User: The target is a Staphylococcus NAD(P)H-dependent oxidoreductase: MVIIVVVSDLYKMNFNPVAQKSDFKYPIEQEHSYKNNILSKEIKSELSKLLWADIIIFQFPLWWSSVPAILKGWFDKVLIYGGIYGGAYGKFKNARLSNKKAIISTTTGSSGDIHKQVLFHISHGIVEYTGMQCLDTLIAYEIDKDQNSRDEYIEFFKNKIKYI

The starting design is a 66-residue minibinder: MFFNIFIYITRVDDDDDDDDDELVEEARELKRRIDNTDDDEELQRLKKEYFSVILQLALKAILKIQ

Predicted structure:
């Protein structure tokens, strides 16, 4: 048994988060956008990784009670109508990703008291809506900019996943 | 550092027979018990333990590539 990991490092990839009309082909039958192979190479690559996966971990700093703009753009462009949800697929358990698990793992510089419901628009509205089972929503507090923050986060994540 | 945005996309590949990792052996044992459990409460408990072990293995793999 081996765990294979592929990383989408959105900043390193210079991922283009700005959705444009060309990202949303609207033929007479909307589900054709995925099947017509009109997606950019970047979007097809991300979609292929997502369909291949068993477990997806979304790691990001919590900005304005939400994901950073570049990750929001990834959701907007990769979670396509007719290929992930809608059309021949449904929503929630009927969506394309219904056999997959996900974790939301976020960091904040604040000292505590963020209720997990702050992330419900992501965990339910995006992750579960597209079919993934959201196993947990993890918030790491007091993560600042120094080198120790990475080690603190890794230890936090390690301890949390023991008690999913 | 805290500006890092990653999507870790993971797959479990259960075809390697030469693995000595204690977490791998634990995952295989939990999977066997899951496949043989009829009780719904026990099944849910075992599944939680299984995914915890899988995530620990995923973390080890993530740390090797970073």
């Amino acid at each position: 048994m081996v765990i294979i990991v592929v990383v989408s490092d959105l900043y390193k990839m210079n991922f283009n988060p700005v959705a444009q009309k060309s990202d949303f082909k609207y033929p007479i039958e909307q589900e054709h956008s995925y099947k017509n192979n009109i997606l950019s190479k970047e979007i097809k690559s991300e979609l292929s990784k997502l369909l291949w996966a068993d477990i997806i971990i979304f790691q990001f700093p919590l900005w304005w009670s939400s994901v950073p703009a570049i990750l929001k753009g990834w959701f907007d462009k990769v979670l396509i109508y007719g290929g992930i949800y809608g059309g021949a697929y449904g929503k929630f358990k009927n969506a394309r990703l219904s056999n997959k698990k996900a974790i939301i793992s976020t960091t904040t510089g604040s000292s505590g008291d963020i209720h997990k419901q702050v992330l419900f628009h992501i965990s339910h509205g995006i992750v579960e809506y597209t079919g993934m089972q959201c196993l947990d929503t993890l918030i790491a507090y007091e993560i600042d900019k120094d080198q120790n923050s990475r080690d603190e986060y890794i230890e936090f994540f390690k301890n949390k996943i023991k008690y999913i | 550092m805290f500006f890092n945005i990653f999507i870790y996309i993971t797959r479990v590949d259960d075809d390697d027979d030469d693995d000595d990792d204690e977490l791998v052996e634990e995952a295989r044992e939990l999977k066997r018990r899951i496949d043989n459990t009829d009780d719904d409460e026990e099944l849910q408990r075992l599944k939680k333990e299984y995914f915890s072990v899988i995530l620990q293995l995923a973390l080890k793999a993530i740390l090797k590539i970073q």

What does the site look like?

Reply: A binder strand pairs, backbone to backbone, with the target strands around Val6 and Ile57. The binder's opening loop lies against target Tyr11, Phe60 and Trp63, and its second helix covers a largely hydrophobic surface including target Ile3, Ile55 and Ile161. All structures and effects on binding here are computed rather than measured.

User: Each design modifies the best binder so far, called the reference. Is arginine 28 to lysine predicted to weaken or strengthen binding?

Reply: Neither; predicted binding is steady. Arg28, in the binder's first helix, rests against target Met1. Lysine keeps the charge but only grazes that residue. The starting design remains the reference.

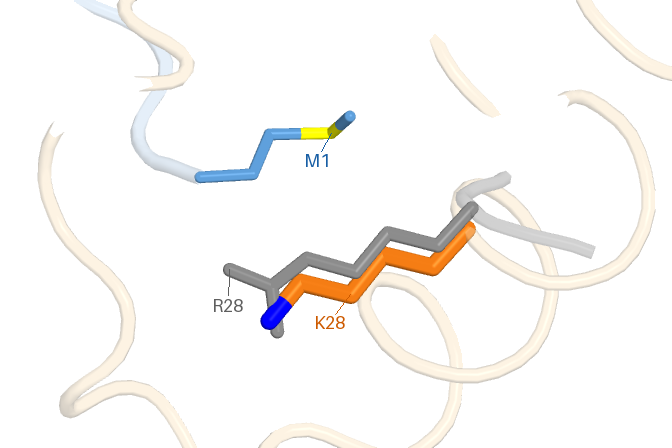
Arginine 28 to lysine beside target Met1, with the old side chain gray, the new one orange and the target blue. In every panel, a dashed line is a polar contact in that particular model; the description keeps to bonds found in a majority of the models.

User: State whether glutamine 56 to leucine is favourable or unfavourable for modelled binding.

Reply: Unfavourable, so it is dropped. Either side chain touches target Ile161 from the second helix. However, binder Ser52 loses its contact with target Lys162, including a hydrogen bond to the backbone, which may explain the decline.

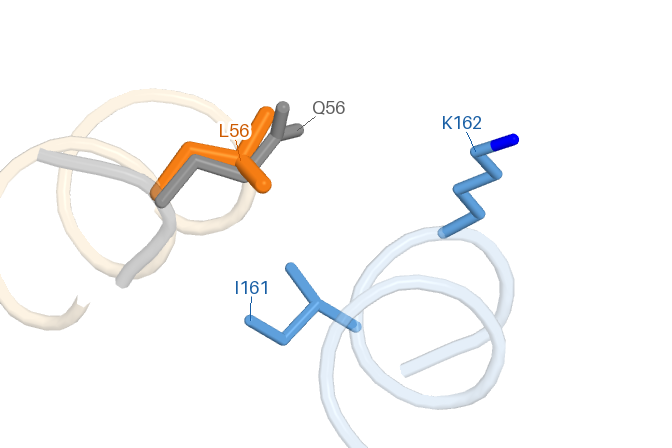
Glutamine 56 to leucine, with target Ile161 and Lys162.

User: Is isoleucine 9 to lysine expected to impair binding?

Reply: Yes, predicted binding is severely impaired. Ile9, in the binder strand, shares a backbone hydrogen bond with target Val6 and nestles against target Lys49, Trp52 and Ala53. The variant cannot be placed reliably, perhaps because this niche suits a charge poorly.

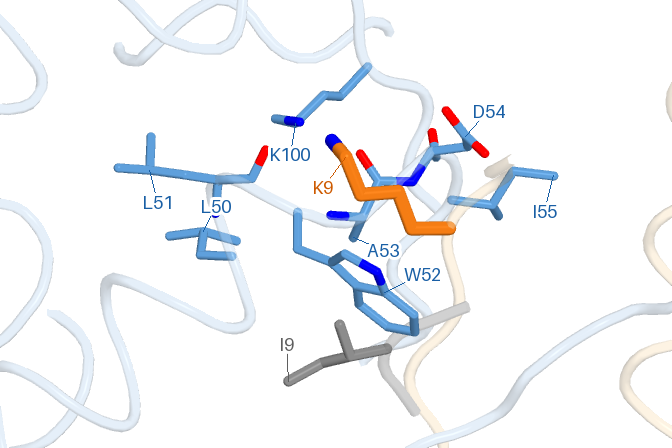
Isoleucine 9 to lysine, overlaid on the reference pose near target Trp52 and Ala53.

User: How does computed binding shift, if at all, with phenylalanine 51 to tryptophan plus leucine 55 to serine?

Reply: Sharply downward. In the second helix, Phe51 leans on target Lys101, and Leu55 sits among target Ile55, Ile103, Ile161 and Ile164. Small, polar serine could leave that cluster unfilled, but there is no dependable structure, and tryptophan's bulk may also matter.

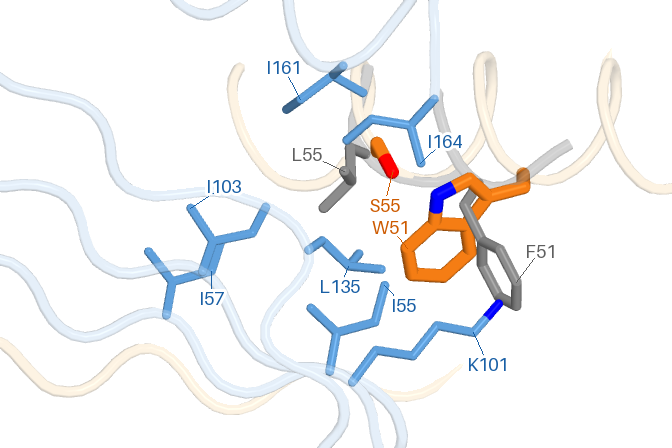
Leucine 55 to serine and phenylalanine 51 to tryptophan, with target Ile55, Lys101 and Ile161.

User: Where does isoleucine 5 to tyrosine with arginine 28 to methionine land relative to the reference?

Reply: Far below it in the predictions. Binder loop residue Ile5 fits among target Leu10, Tyr11, Phe60, Pro68 and Leu71, while Arg28 meets target Met1. Tyrosine may crowd the loop's pocket, though the variant's placement is uncertain and neither substitution is tested alone.

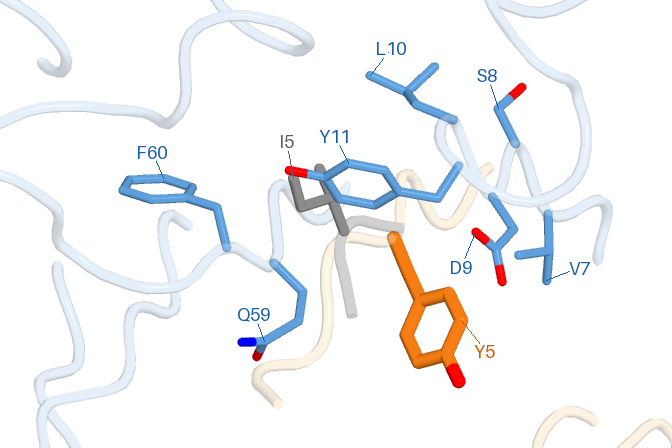
Isoleucine 5 to tyrosine, with target Leu10, Tyr11 and Phe60.

User: Would isoleucine 9 to asparagine disrupt predicted binding?

Reply: Yes, heavily, and no trustworthy complex emerges. Asparagine is uncharged and close to isoleucine in size. Together with the lysine result, this suggests that the niche by target Ala53 needs a hydrophobic side chain.

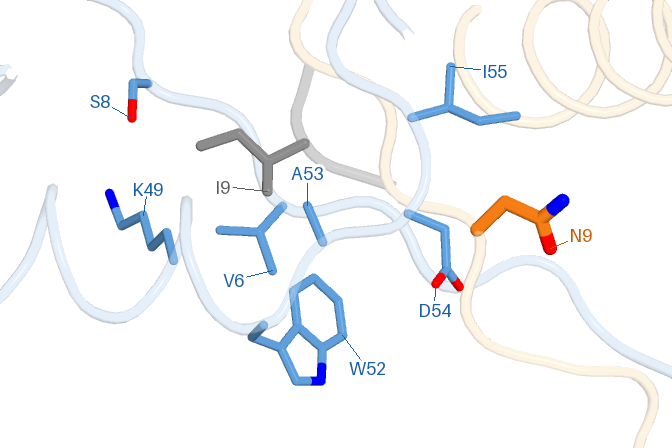
Isoleucine 9 to asparagine, overlaid on the reference pose near target Lys49, Trp52 and Ala53.

User: Does leucine 57 to phenylalanine weaken or strengthen modelled binding?

Reply: It weakens it greatly. Leu57, in the binder's second helix, lies against target Ile3. Phenylalanine is also hydrophobic, so its larger, rigid ring may be the problem, but the structure is too uncertain to show that.

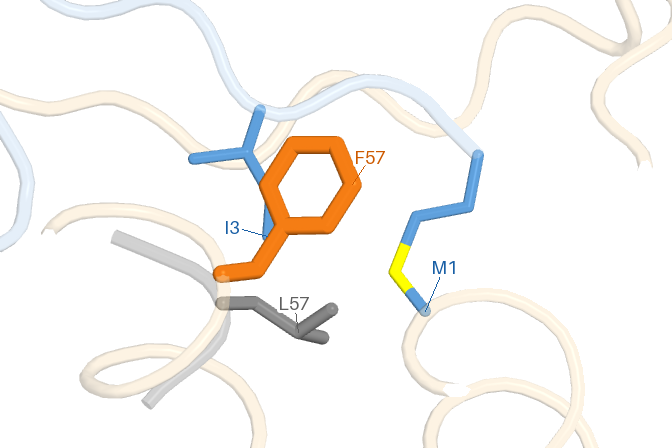
Leucine 57 to phenylalanine, with target Met1 and Ile3.

User: Is aspartate 14 to valine with leucine 55 to histidine favourable or unfavourable?

Reply: Strongly unfavourable for predicted binding. Asp14 adjoins target Met1 from a binder loop, and the new contacts cannot be assigned. This again puts a polar residue into the target's isoleucine cluster around binder position 55, a plausible cause, although the valine could contribute.

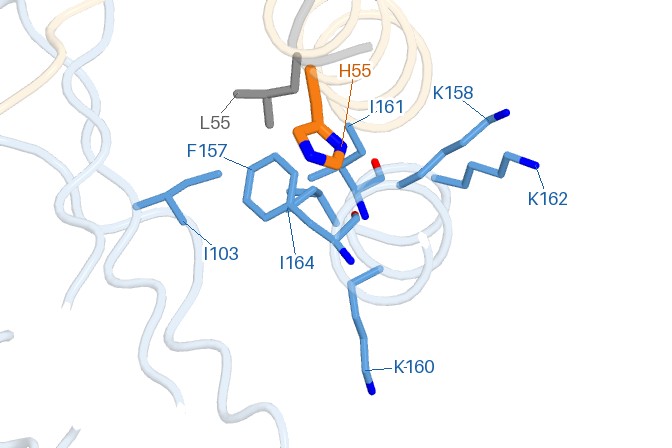
Leucine 55 to histidine, overlaid on the reference pose near target Ile103, Ile161 and Ile164.

User: Does glutamine 66 to leucine impair computed binding?

Reply: Yes, it does. The binder's last residue trades a hydrogen bond to target Arg150 for hydrophobic contact with target Ile154. Binder Leu63 gains contact with target Lys158, but binder Ser52 loses its hydrogen bonds to the target backbone. The polar losses may outweigh the added packing.

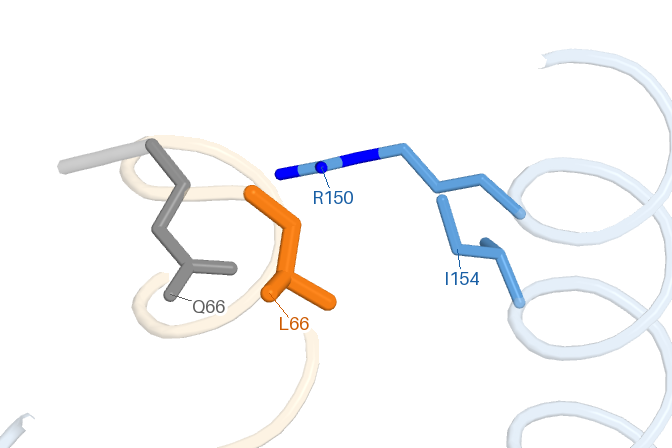
Glutamine 66 to leucine, with target Arg150 and Ile154.

User: Can you tell me how predicted binding shifts with phenylalanine 6 to threonine plus leucine 59 to glutamine?

Reply: It falls steeply. Phe6, in the strand, covers target Val7, Asp9 and Gln59, while Leu59, in the second helix, meets target Phe157, Lys158 and Ile161. Both substitutions remove hydrophobic surface and either could be responsible; the variant has no reliable placement.

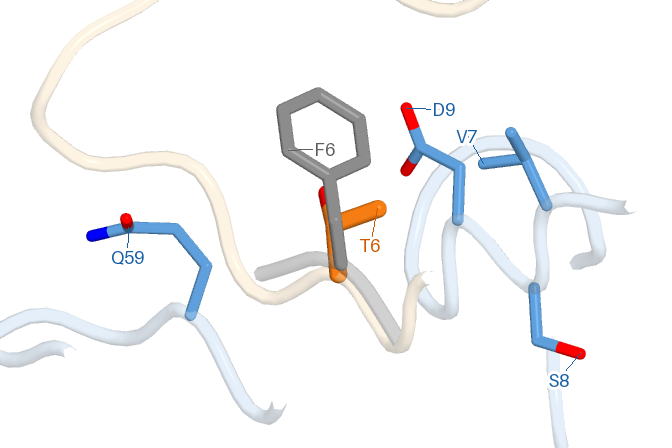
Phenylalanine 6 to threonine, with target Val7, Asp9 and Gln59.

User: Where does glutamine 56 to valine with isoleucine 65 to methionine land?

Reply: Its prediction falls below the reference, still the starting design. Val56 keeps contact with target Ile161, and Met65, near the helix's end, reaches target Val7 as well as Val5. Binder Ser52 loses its hold on target Lys162, as it does with leucine at 56, which hints at a shared cause without isolating it.

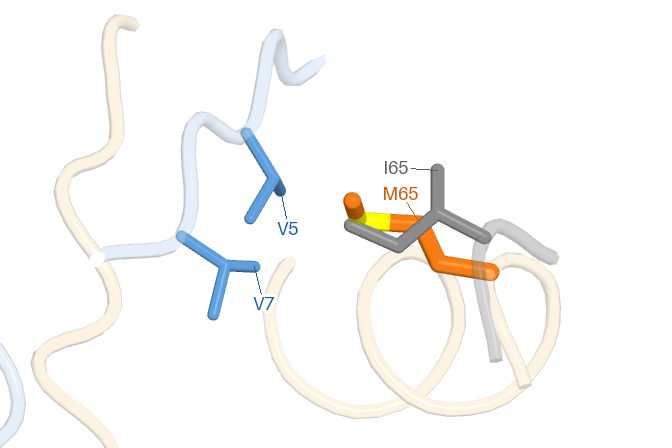
Isoleucine 65 to methionine, with target Val5 and Val7.

User: Would arginine 11 to lysine with phenylalanine 51 to tyrosine disrupt modelled binding?

Reply: No, the pair enhances predicted binding and becomes the reference. In the strand, Lys11 keeps arginine's hydrogen bonds to target Ile4 and Trp52 and adds a salt bridge with target Asp54. Tyr51 retains target Lys101 and also touches target Ile55 and Leu135. Either the charge pairing or the broader ring contact could account for the gain.

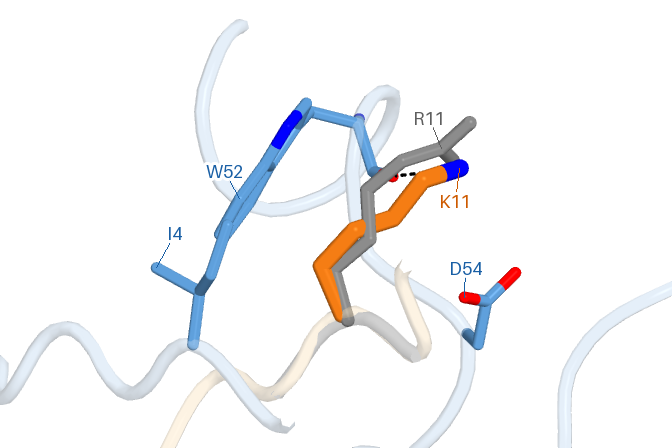
Arginine 11 to lysine, with target Ile4, Trp52 and Asp54.

User: Does isoleucine 5 to proline weaken or strengthen computed binding?

Reply: It strengthens it, so Pro5 joins Lys11 and Tyr51 in the reference. Proline gives up the contact and backbone hydrogen bond with target Leu10 but stays among target Tyr11, Phe60, Pro68, Ile70 and Leu71. Binder Phe2 now reaches target Ser149 and Arg150, and binder Asn4 meets target Tyr11. Proline restricts the backbone and may hold the loop in a shape that fits.

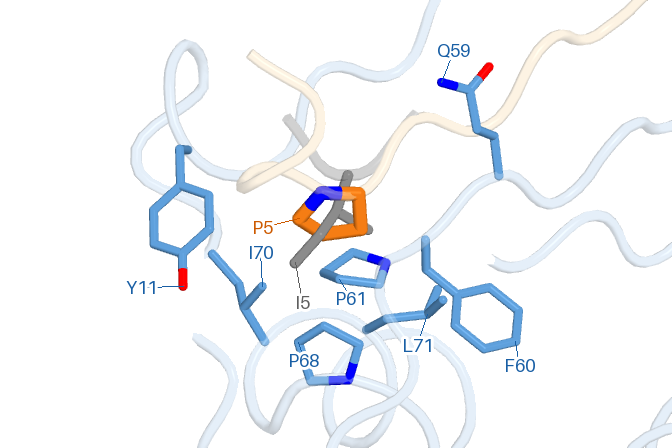
Isoleucine 5 to proline, with target Tyr11, Phe60, Pro68 and Leu71.

User: State whether tyrosine 8 to isoleucine with threonine 10 to isoleucine is favourable or unfavourable.

Reply: Unfavourable for predicted binding, so both are dropped. Their backbone pairing survives, but Ile8 touches only target Ile57, whereas tyrosine also spans target Val5, Val7 and Gln59. Ile10 contacts target Ile55 and Ile57 but lacks threonine's hydroxyl, which bonds to the backbone of target Ile55. Either loss could matter.

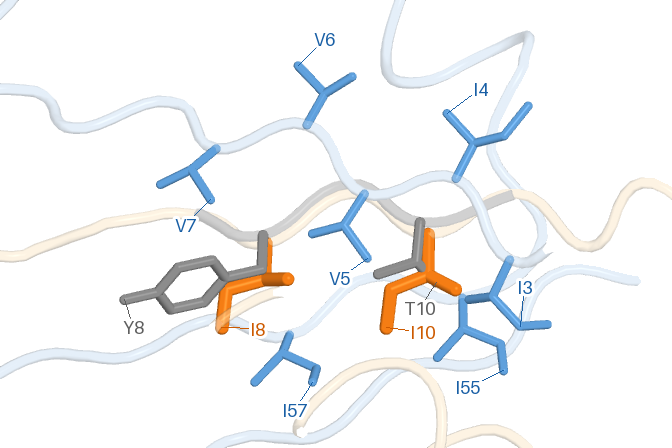
Threonine 10 to isoleucine and tyrosine 8 to isoleucine, with target Val5, Val7, Ile55 and Ile57.

User: Does isoleucine 9 to leucine impair modelled binding?

Reply: No; predicted binding is left intact, and the reference keeps Ile9. Leucine preserves the backbone bond to target Val6 and the contacts with target Lys49 and Ala53, exchanging target Trp52 for Leu50. Set against lysine and asparagine, this suggests hydrophobicity matters more here than exact branching.

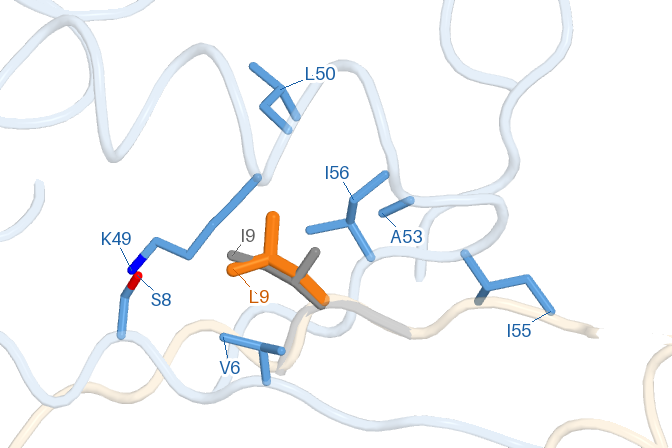
Isoleucine 9 to leucine, with target Lys49, Leu50 and Ala53.

User: How does expected binding shift, if at all, with aspartate 13 to leucine plus leucine 63 to glutamate?

Reply: It hardly shifts, and the reference stands. At the strand's end, Leu13 keeps the backbone bond to target Val2 and the contact with target Ile4. Glu63 still touches target Ile154 and adds a salt bridge to target Lys158, yet the pair brings no clear gain, which the contacts leave unexplained.

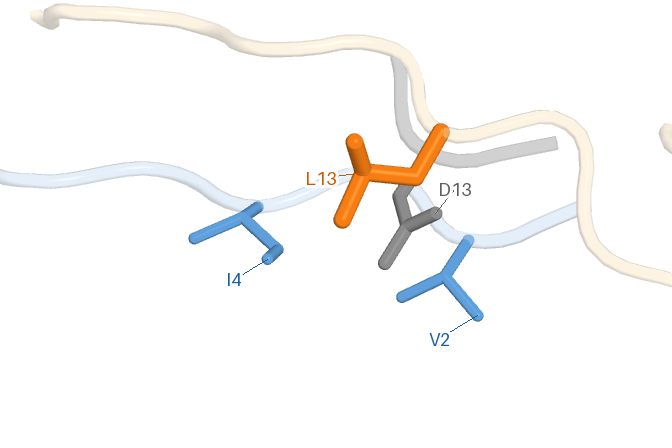
Aspartate 13 to leucine, with target Val2 and Ile4.

User: Where does tyrosine 51 to asparagine with isoleucine 65 to asparagine land relative to the reference?

Reply: On par in the predictions, so neither is carried forward. Asn51 loses target Ile55 but touches target Leu135 and hydrogen bonds to target Lys101. Asn65 makes no lasting contact where isoleucine meets target Val5 and Val7. Both positions seem to accept a polar residue, at least together.

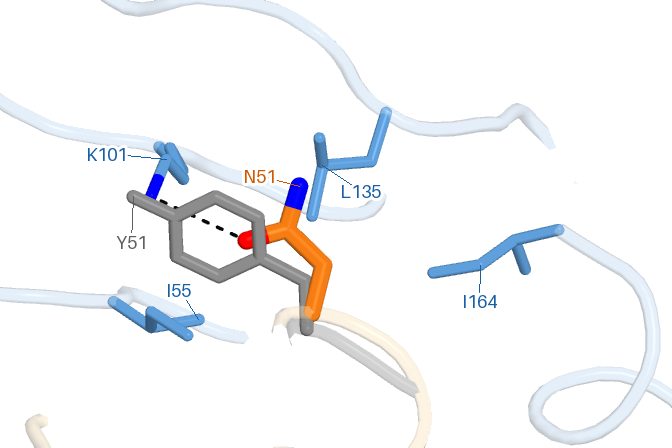
Tyrosine 51 to asparagine, with target Ile55, Lys101 and Leu135.

User: Which design is best overall?

Reply: The one combining isoleucine 5 to proline, arginine 11 to lysine and phenylalanine 51 to tyrosine. Its predicted binding is far better than the starting design's, and its interface is modelled with confidence.

Its sequence is: MFFNPFIYITKVDDDDDDDDDELVEEARELKRRIDNTDDDEELQRLKKEYYSVILQLALKAILKIQ

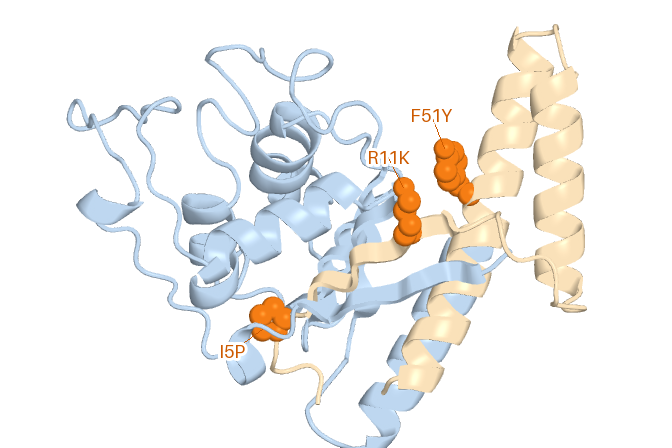
The final complex, with the target pale blue, the binder pale orange and the substituted side chains as orange spheres.

User: What does this target want from a binder?

Reply: The predictions favour a paired strand from binder position 6 to 13, with Phe6, Ile7 and Tyr8 providing hydrophobic cover, isoleucine or leucine at 9, and threonine's hydroxyl at 10. They favour proline at 5 in the preceding loop, and lysine at 11 facing target Asp54, although that gain is seen only alongside Tyr51.

In the binder's second helix, they favour keeping leucines at 55, 57 and 59, Ser52 bonded to the target backbone, and glutamines at 56 and 66. Positions 13, 51, 63 and 65 look more tolerant, as does lysine at 28.

Single substitutions argue against polar or charged residues at 9, phenylalanine at 57, and leucine at 56 or 66. Paired substitutions warn, less directly, against tyrosine at 5, losing the rings at 6 or 8, and polar residues at 55 or 59.